Q: The target is the N-terminal domain of the GTPase HflX from Actinomycetes: MVLAGKDALLVGYFSAEQKRYTVLMDELAAAVETLGARVVGRSVQRRGVSDGGVRTMDRPYSSRTLVSGGKVREIASACERTGAEAVVFLNPLTDHQREVLSETFGCSVISAVDLPA
The starting design is an antibody Fv, made of HC and LC: VH: QVQLQESGPGLVKPSQTLSLTCTVSGYSIDFLFYWNWIRQHPGKGLEWIGYINGKGSTNYNPSLKSRVTISRDTSKNQFSLKLSSVTAADTAVYYCARRLLPSMYWGQGTLVTVSS VL: DVVMTQSPLSLPVTLGQPASISCRSSQSLVNSKGLVLLEWFQQRPGQSPRLLIYGASKRLSGVPDRFSGSGSGTDFTLKISRVEAEDVGVYYCYQRLQNVHTFGQGTKLEIK

Computed backbone of the complex, before any changes:
């Protein structure tokens, strides 16, 4: 995946207990820019605590997309508005999630773990 | 406030397995970063050992590959180094480090001495 | 394997004077995308290493502008325009081409 010269949207999904999510998004932006891409937007979804004392904050909203359906639509709209050529997720994605999201956004979807070392 | 801390035995006998753990605080190790082991020999320079990434994929220095395993335990937010069949040549300060260009953050290092 | 060779290995310098460290690689460090995969690290006495320069010439945020990197292909240089006491330490070049990452031998910078 080549990011150099491309416009990229950044996405992060976080447990509400992750207080440093903005620092993590800033580091992702710096990494993407170091590879020669331009960051044209950011989208963050934070998951609150569910009932029953279970720590659901560590689970995805969706096994298919990681983020909620509403967030998927928000990101897709941002892709159309900005002309983004790639969407870079801070979180690891399964191959299935990446395929579904790429089809939905109409552009490349990659996880930051797949960026060059 | 990213912190990486190496832990493990400081003395290992020849032919045994050197085992070190890096404990990460401040964020999850299954995120976007490359989790490295690097060592520094006495009176010599730095040597890259290898990394494990957030998906569990590994990459090792070819000169060490036959003896190296890097693994992770996401439930403890730790990643580990095992180096088998050690000799005195493996005496070094061992660092863990978090890599994502342009950032690189290093642990404090831990000395491991291989001696009979 | 990519061999990284630094010179000099020991560099005594008078305060306020320039310093120059050379690093040569056994093969080009430019990848197919045109990125230069050469970095410079500084290790002050008693400390862990820190990154100074990436992409051969790009300073990391917070690194003083008296540090500069240059070079292409196989021949690289780190320069300090005016050495300060805090610059004492060992400097390493580092390549990350392909799957093998290699440090140079290190250059120990000392104040005369």
């Amino acid at each position: 995946m080549v990011l150099a010269g491309k416009d990229a949207l950044l996405v992060g999904y976080f447990s509400a207990e992750q207080k440093r999510y903005t620092v993590l998004m800033d580091e992702l932006a710096a990494a993407v820019e170091t590879l020669g891409a331009r960051v044209v937007g950011r989208s963050v979804q934070r998951r609150g605590v569910s009932d029953g004392g279970v720590r659901t904050m560590d689970r995805p909203y969706s096994s298919r997309t990681l983020v909620s359906g509403g967030k998927v639509r928000e990101i897709a709209s941002a892709c159309e508005r900005t002309g983004a050529e790639a969407v870079v997720f801070l979180n690891p994605l399964t191959d299935h999630q990446r395929e579904v999201l790429s089809e939905t956004f109409g552009c490349s979807v990659i996880s930051a773990v797949d960026l060059p070392a | 406030q990213v912190q990486l801390q190496e832990s493990g035995p400081g003395l290992v006998k020849p032919s045994q397995t050197l085992s070190l753990t890096c404990t990460v605080s401040g964020y999850s190790i299954d995120f976007l970063f490359y989790w490295n082991w690097i060592r520094q020999h006495p009176g010599k320079g730095l040597e890259w050992i290898g990394y494990i990434n957030g998906k569990g994929s590994t990459n090792y220095n070819p000169s060490l590959k036959s003896r190296v395993t890097i693994s992770r335990d996401t439930s403890k937010n730790q990643f580990s180094l095992k180096l088998s069949s050690v000799t005195a040549a493996d005496t070094a300060v061992y660092y863990c480090a978090r890599r994502l260009l342009p950032s690189m953050y290093w642990g404090q290092g831990t000395l491991v001495t291989v001696s009979s | 394997d990519v061999v990284m060779t630094q010179s000099p290995l020991s560099l005594p310098v008078t305060l306020g004077q320039p310093a120059s460290i050379s690093c040569r690689s056994s093969q080009s460090l430019v990848n197919s995308k045109g990125l230069v995969l050469l970095e410079w690290f500084q290790q002050r006495p008693g400390q862990s290493p820190r990154l100074l320069i990436y992409g051969a010439s790009k300073r990391l945020s917070g690194v003083p502008d008296r540090f500069s990197g240059s070079g292409s292909g196989t021949d690289f240089t780190l320069k300090i325009s005016r050495v300060e006491a805090e610059d004492v330490g060992v400097y390493y070049c580092y390549q990350r081409l392909q799957n093998v990452h290699t440090f140079g031998q290190g250059t120990k910078l000392e104040i005369k």
Where on the target does this antibody sit?

A: It sits on a largely nonpolar surface. Target helix residues L24, L28, A30, A31 and T34 line one side, with E27 as a charged spot among them. L90, A112, V113 and the C-terminal L115, P116 and A117 form the rest. CDR-H1 covers much of this: HC F31 and L32 meet target L90, F33 meets L24 and E27, and Y34 hydrogen-bonds to the backbone of V113 and L115. In CDR-H3, HC R98 forms a salt bridge with target E27, while L100, L101 and P102 lie against A31, T34 and A30. LC contributes at the edge, through K33, Y54 and R96. Numbering runs sequentially along each chain. All structures and affinity effects here are computed estimates, and none has been tested by experiment.

Q: The first variant carries one CDR-H1 mutation, HC L32M. What does it do?

A: It is expected to enhance affinity greatly, so it becomes the working design. L32 touches target L90 and A112; M32 keeps both and adds E27 and L28. HC S103 also gains a hydrogen bond to E27. A likely reason is that methionine, longer and still nonpolar, covers more of the helix.

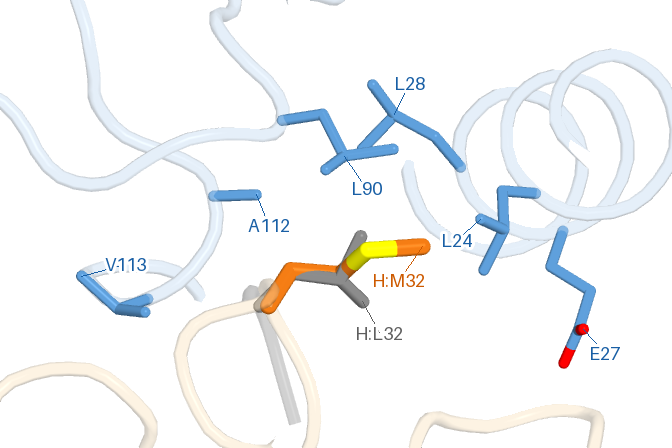
Close-up of HC L32M beside target L24, E27, L28, L90, A112 and V113, with the old side chain in gray, the new one in orange and the target's residues in blue. Here and below, any dashes link polar atoms that lie close in one sampled model; the discussion ignores those that don't recur across predictions.

Q: Next, three HC mutations together: Y27W in CDR-H1, with R98K and S103K in CDR-H3. How does that variant fare?

A: Affinity is expected to fall greatly, and the working design stays as it was. W27 keeps target L24 but exchanges R20 for V23. R98 loses its salt bridge with E27, since K98 hardly reaches that residue, and K103 loses the hydrogen bond S103 made there. Weaker polar pairing with E27 probably contributes, though the three mutations can't be separated.

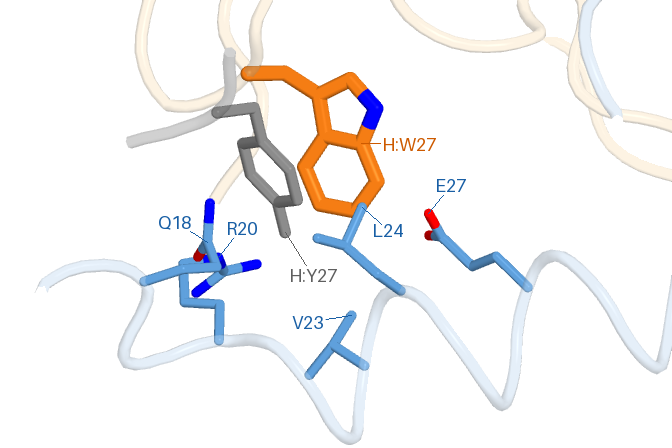
Close-up of HC Y27W beside target Q18, R20, V23, L24 and E27.

Q: What about HC P102V alone, in CDR-H3?

A: This variant is expected to reduce affinity, and it isn't carried forward. P102 rests on target A30, while V102 shifts to T34. HC L101 gains A31 and L35, but M32 loses E27 and L28, and F31 gives up L24 for N91. The new nonpolar contacts in CDR-H3 may not repay those lost in CDR-H1.

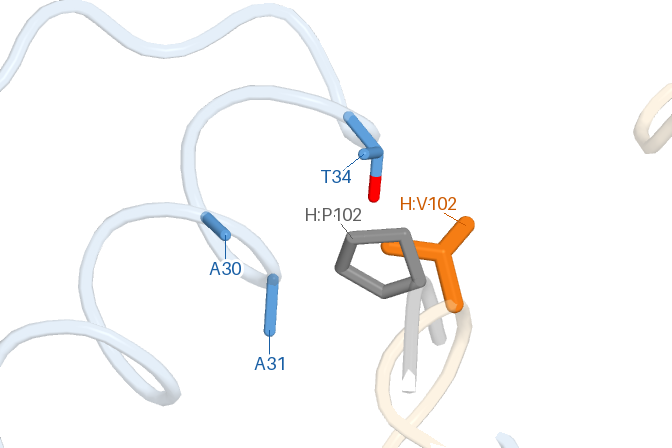
Close-up of HC P102V beside target A30, A31 and T34.

Q: Now P102V returns with two CDR-H1 mutations, HC F31L and M32A. What happens?

A: The trio is expected to enhance affinity, and it becomes the working design. L31 keeps target F14 but drops L24 and L90. A32 gives up M32's contacts with E27, L28 and L90's side chain, yet its backbone now hydrogen-bonds with the backbone of L90, and it touches N91, P92, A112 and V113. V102 again meets T34. HC K55 trades its salt bridge with D114 for a hydrogen bond to the backbone of L93. The small alanine may let CDR-H1 settle closer to the target. P102V alone did not help earlier, so the gain seems to depend on the CDR-H1 changes, but neither is isolated.

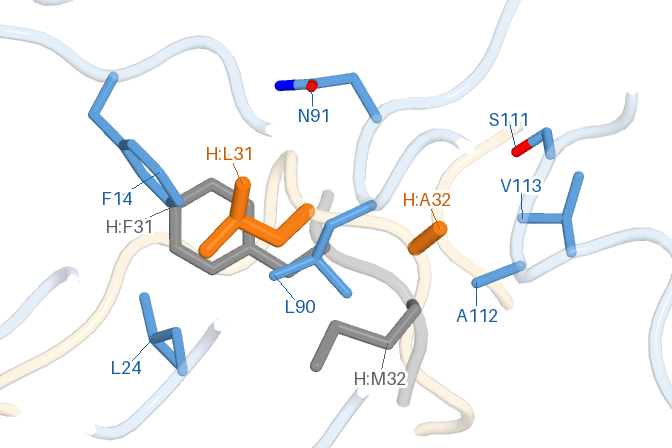
Close-up of HC M32A and F31L beside target F14, L24, L90, N91, S111, A112 and V113.

Q: On that design, what do HC L31F, R98Y and L100R do together?

A: Affinity is expected to drop greatly, so the working design is kept. It has L31 on target F14, R98 paired with E27, and L100 against L28 and A31. The variant's binding arrangement isn't predicted confidently, so its new contacts can't be read. Tyrosine lacks the positive charge that pairs with E27, and R100 would put charge near nonpolar residues; either could hurt.

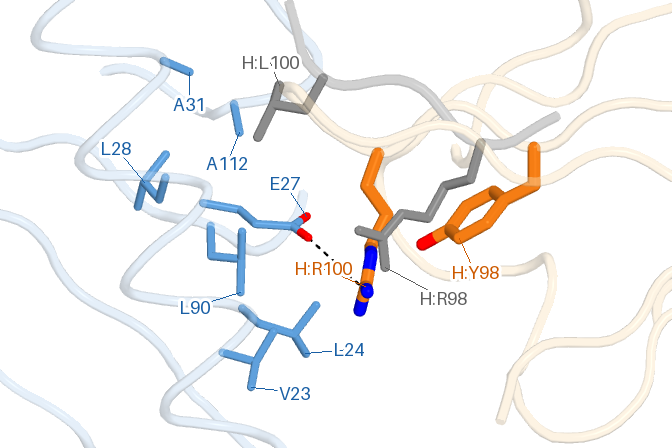
Close-up of HC L100R and R98Y beside target V23, L24, E27, L28, A31, L90 and A112.

Q: The next variant combines HC A32S and V102A with LC Y54G. Does it help?

A: No: it is expected to reduce affinity greatly and is set aside. S32 keeps the backbone pairing with target L90 and adds side-chain hydrogen bonds to L90's backbone and to S111, but loses N91 and P92. Meanwhile A102 scarcely meets T34, and LC G54 loses it entirely. Shrinking two side chains beside T34 probably costs more than the added polar contacts return, though the mutations are not separated.

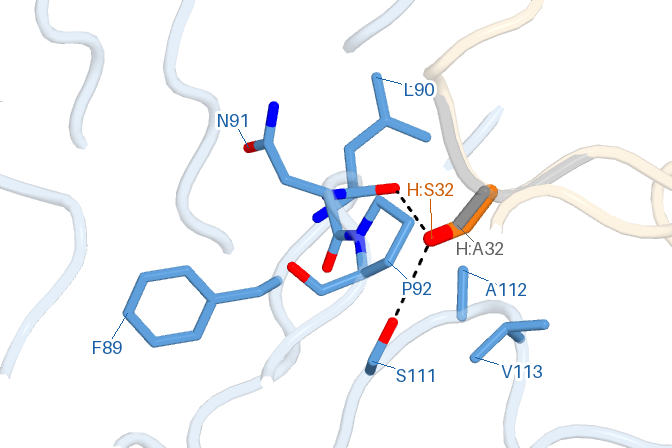
Close-up of HC A32S beside target F89, L90, N91, P92, S111, A112 and V113.

Q: And HC L100I together with LC R96F and N99W?

A: The prediction is a large loss of affinity, with the working design unchanged. Before the mutations, HC L100 sits against target L28 and A31, LC R96 hydrogen-bonds to the backbone of P116, and LC N99 makes only marginal contact with A117. No reliable arrangement emerges for the variant. Phenylalanine's side chain cannot hydrogen-bond as arginine's does, which may contribute, but the contacts don't settle the cause.

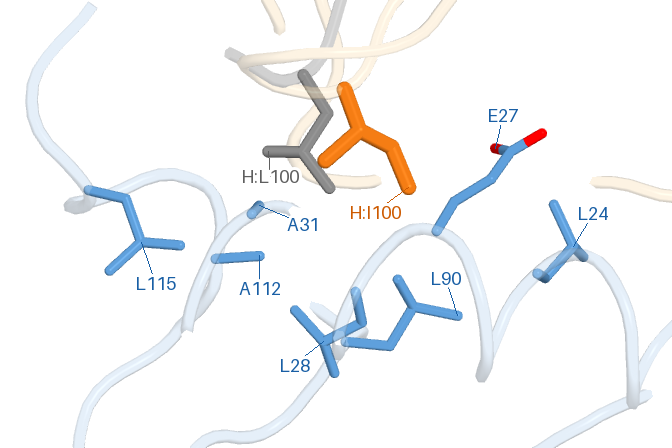
Close-up of HC L100I beside target L24, E27, L28, A31, L90, A112 and L115.

Q: What does LC N99D do by itself?

A: Affinity is expected to stay about the same, and the mutation isn't adopted. Both N99 and D99 only graze target A117. Elsewhere, HC V102 gains A30 while Y27 loses Q18. A position with so little contact plausibly has little influence.

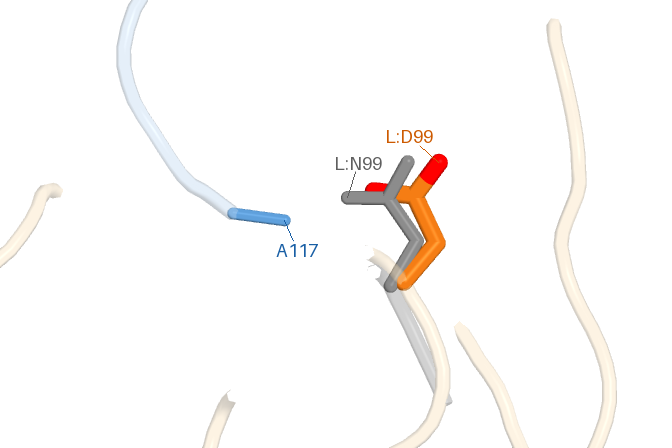
Close-up of LC N99D beside target A117.

Q: Try HC A32M and K55R with LC Q98N. What is predicted?

A: This variant is expected to reduce affinity, so the working design stands. M32 reaches target L24, L28, L90 and A112 but loses A32's backbone hydrogen bond with L90. R55 keeps K55's contacts and adds a hydrogen bond to S111 and a salt bridge with D114. LC residue 98 touches nothing in either version. HC G26 also loses its backbone hydrogen bond to Q18. The added contacts apparently fail to compensate, perhaps because the bulkier M32 disturbs CDR-H1.

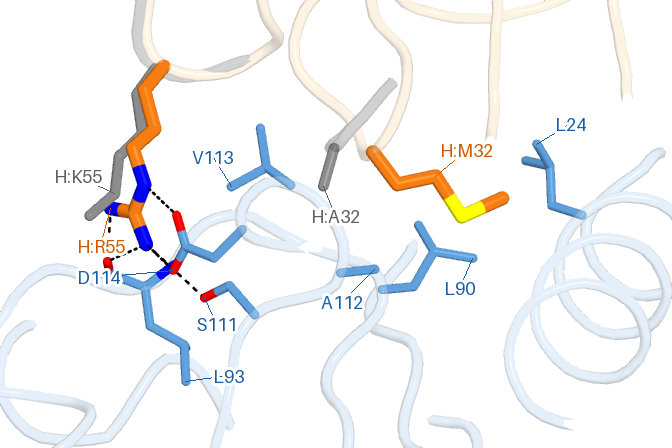
Close-up of HC A32M and K55R beside target L24, L90, L93, S111, A112, V113 and D114.

Q: How does the single mutation LC R96L behave?

A: It is expected to reduce affinity, and R96 is retained. R96 hydrogen-bonds to the backbone of target P116; L96 loses that bond and has only slight contact with A117. Leucine's nonpolar side chain cannot replace the hydrogen bond, a likely reason for the drop.

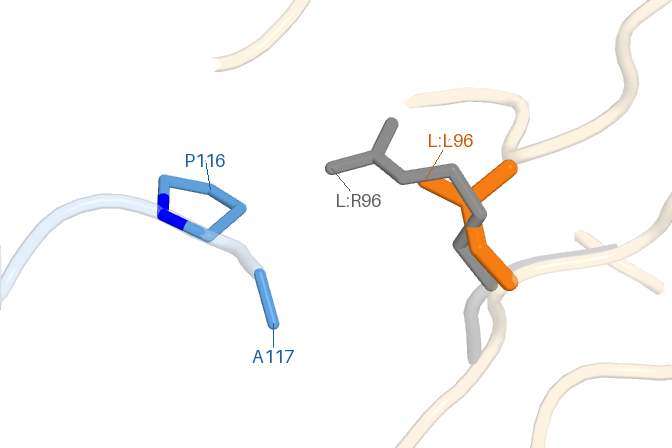
Close-up of LC R96L beside target P116 and A117.

Q: What if HC A32M is made alone?

A: A large reduction in affinity is expected, and A32 stays. M32 touches target L90, A112 and V113, but the backbone hydrogen bond with L90 and the contacts with N91 and P92 disappear. HC G26 and Y27 both lose Q18, and L31 loses F14. Methionine's size probably no longer suits this CDR-H1 arrangement, although it was favored at the same position in the starting design.

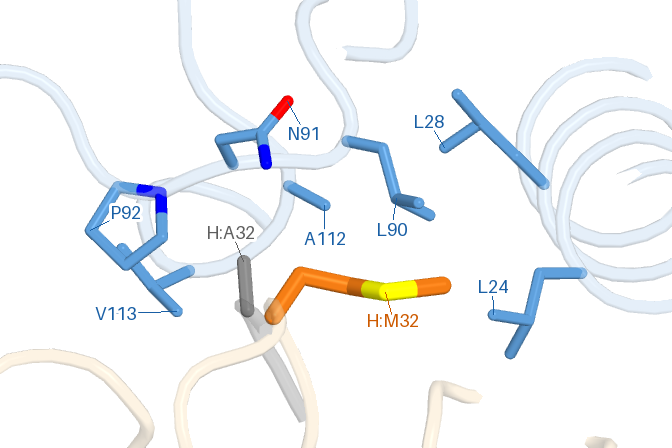
Close-up of HC A32M beside target L24, L28, L90, N91, P92, A112 and V113.

Q: Next come HC L31V, F33H and Y51F together. Where does that lead?

A: To a large expected reduction in affinity, leaving the working design in place. V31 moves from target F14 to L90. H33 gains a hydrogen bond to E27 but gives up F33's contacts with L24 and L90, while F51 keeps Y51's contact with A117. HC G26 loses its bond to Q18. Swapping a nonpolar ring for a more polar one at 33 may be costly here, but the trio doesn't prove it.

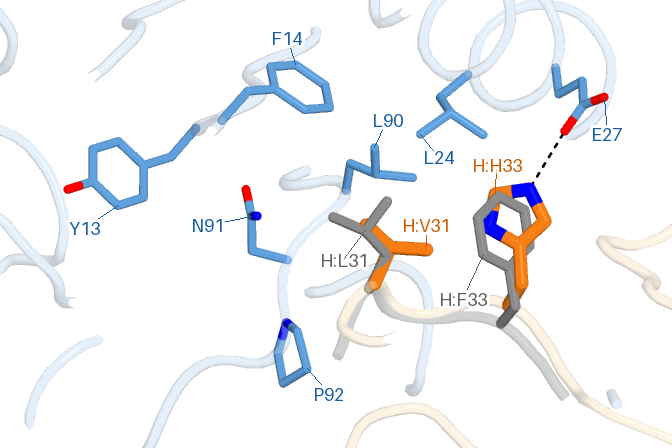
Close-up of HC L31V and F33H beside target Y13, F14, L24, E27, L90, N91 and P92.

Q: Now an all-LC variant: N31D, Y54F and N99D. What is its outcome?

A: It is expected to enhance affinity, and it becomes the working design. F54 keeps Y54's contact with target T34, residue 31 touches nothing before or after, and D99 remains marginal. HC V102 gains A30, but F33 loses L90 and S103 loses its hydrogen bond to E27. These contacts don't explain the gain. N99D alone changed little, so the benefit likely needs one or both of the other mutations.

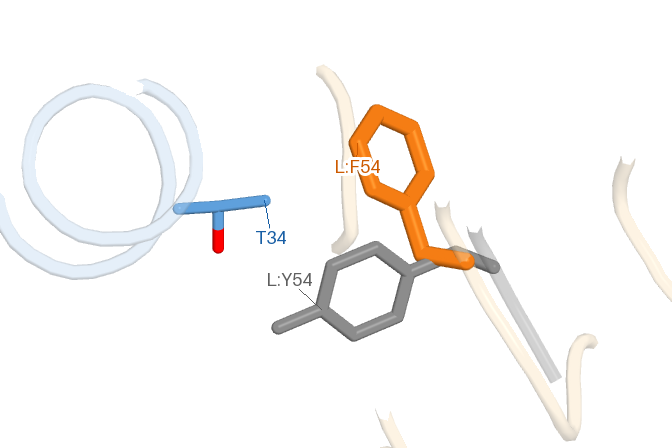
Close-up of LC Y54F beside target T34.

Q: And HC L31F, A32L and V102P, which restore the starting residues at those positions?

A: The variant is expected to reduce affinity greatly, so it is rejected. F31 leaves target F14 for L24 and L90. L32 keeps A112 and meets L90's side chain, but loses the backbone hydrogen bond and N91, P92 and V113. P102 keeps A30 and loses T34. HC K55 regains its salt bridge with D114 but gives up its bond to L93. The larger CDR-H1 side chains probably disrupt the close backbone contact, though the effects remain combined.

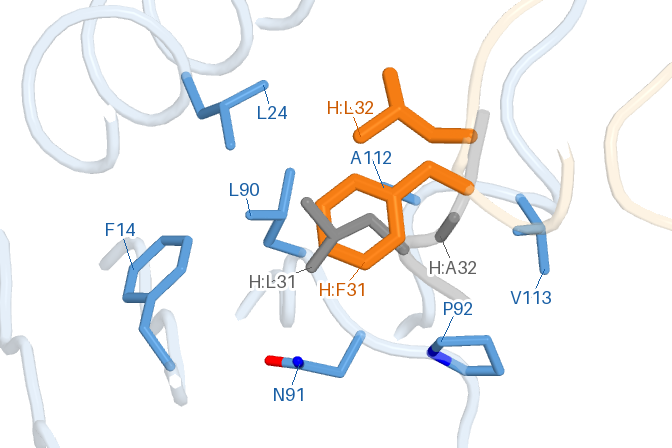
Close-up of HC A32L and L31F beside target F14, L24, L90, N91, P92, A112 and V113.

Q: Which design comes out best, and how does it differ from the start?

A: The best is the one with HC F31L, L32A and P102V plus LC N31D, Y54F and N99D. Its affinity is predicted to be greatly enhanced over the starting design.
Final design, HC and LC: VH: QVQLQESGPGLVKPSQTLSLTCTVSGYSIDLAFYWNWIRQHPGKGLEWIGYINGKGSTNYNPSLKSRVTISRDTSKNQFSLKLSSVTAADTAVYYCARRLLVSMYWGQGTLVTVSS VL: DVVMTQSPLSLPVTLGQPASISCRSSQSLVDSKGLVLLEWFQQRPGQSPRLLIFGASKRLSGVPDRFSGSGSGTDFTLKISRVEAEDVGVYYCYQRLQDVHTFGQGTKLEIK

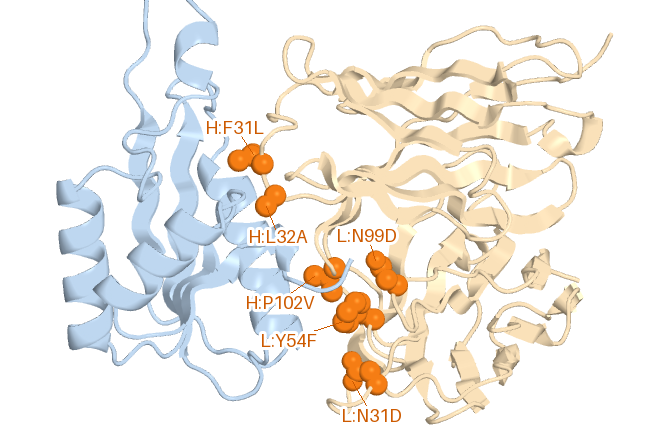
The whole final complex, with the target in pale blue, the binder in pale orange and the side chains that differ from the start as orange spheres.

Q: What does this target want from a binder?

A: The predictions favor a close, mostly nonpolar fit with a few well-placed polar contacts. At HC 32, alanine suits the final CDR-H1 arrangement, where its backbone pairs with target L90; methionine there is predicted to be harmful, despite helping the starting design. Leucine at 31 works alongside it, against F14. Keep F33 on L24, and L100 and L101 on the nonpolar helix face. V102 fits beside A30 and T34, but only with the altered CDR-H1.

For polar contacts, keep HC R98 facing E27: lysine and tyrosine there both appear in variants predicted to be much weaker, though never alone. Keep HC Y34 and K55 for their hydrogen bonds to the target backbone, and LC R96 for its bond near the C-terminus, whose loss to leucine alone is predicted to hurt. LC F54 retains an aromatic contact with T34, while LC 99 matters little by itself. Avoid bulk at HC 32 in this arrangement, and charge at HC 100, though the evidence against R100 comes only from a combined variant. Nor should more contacts be taken to mean higher predicted affinity: several variants here gain contacts and are still expected to be weaker.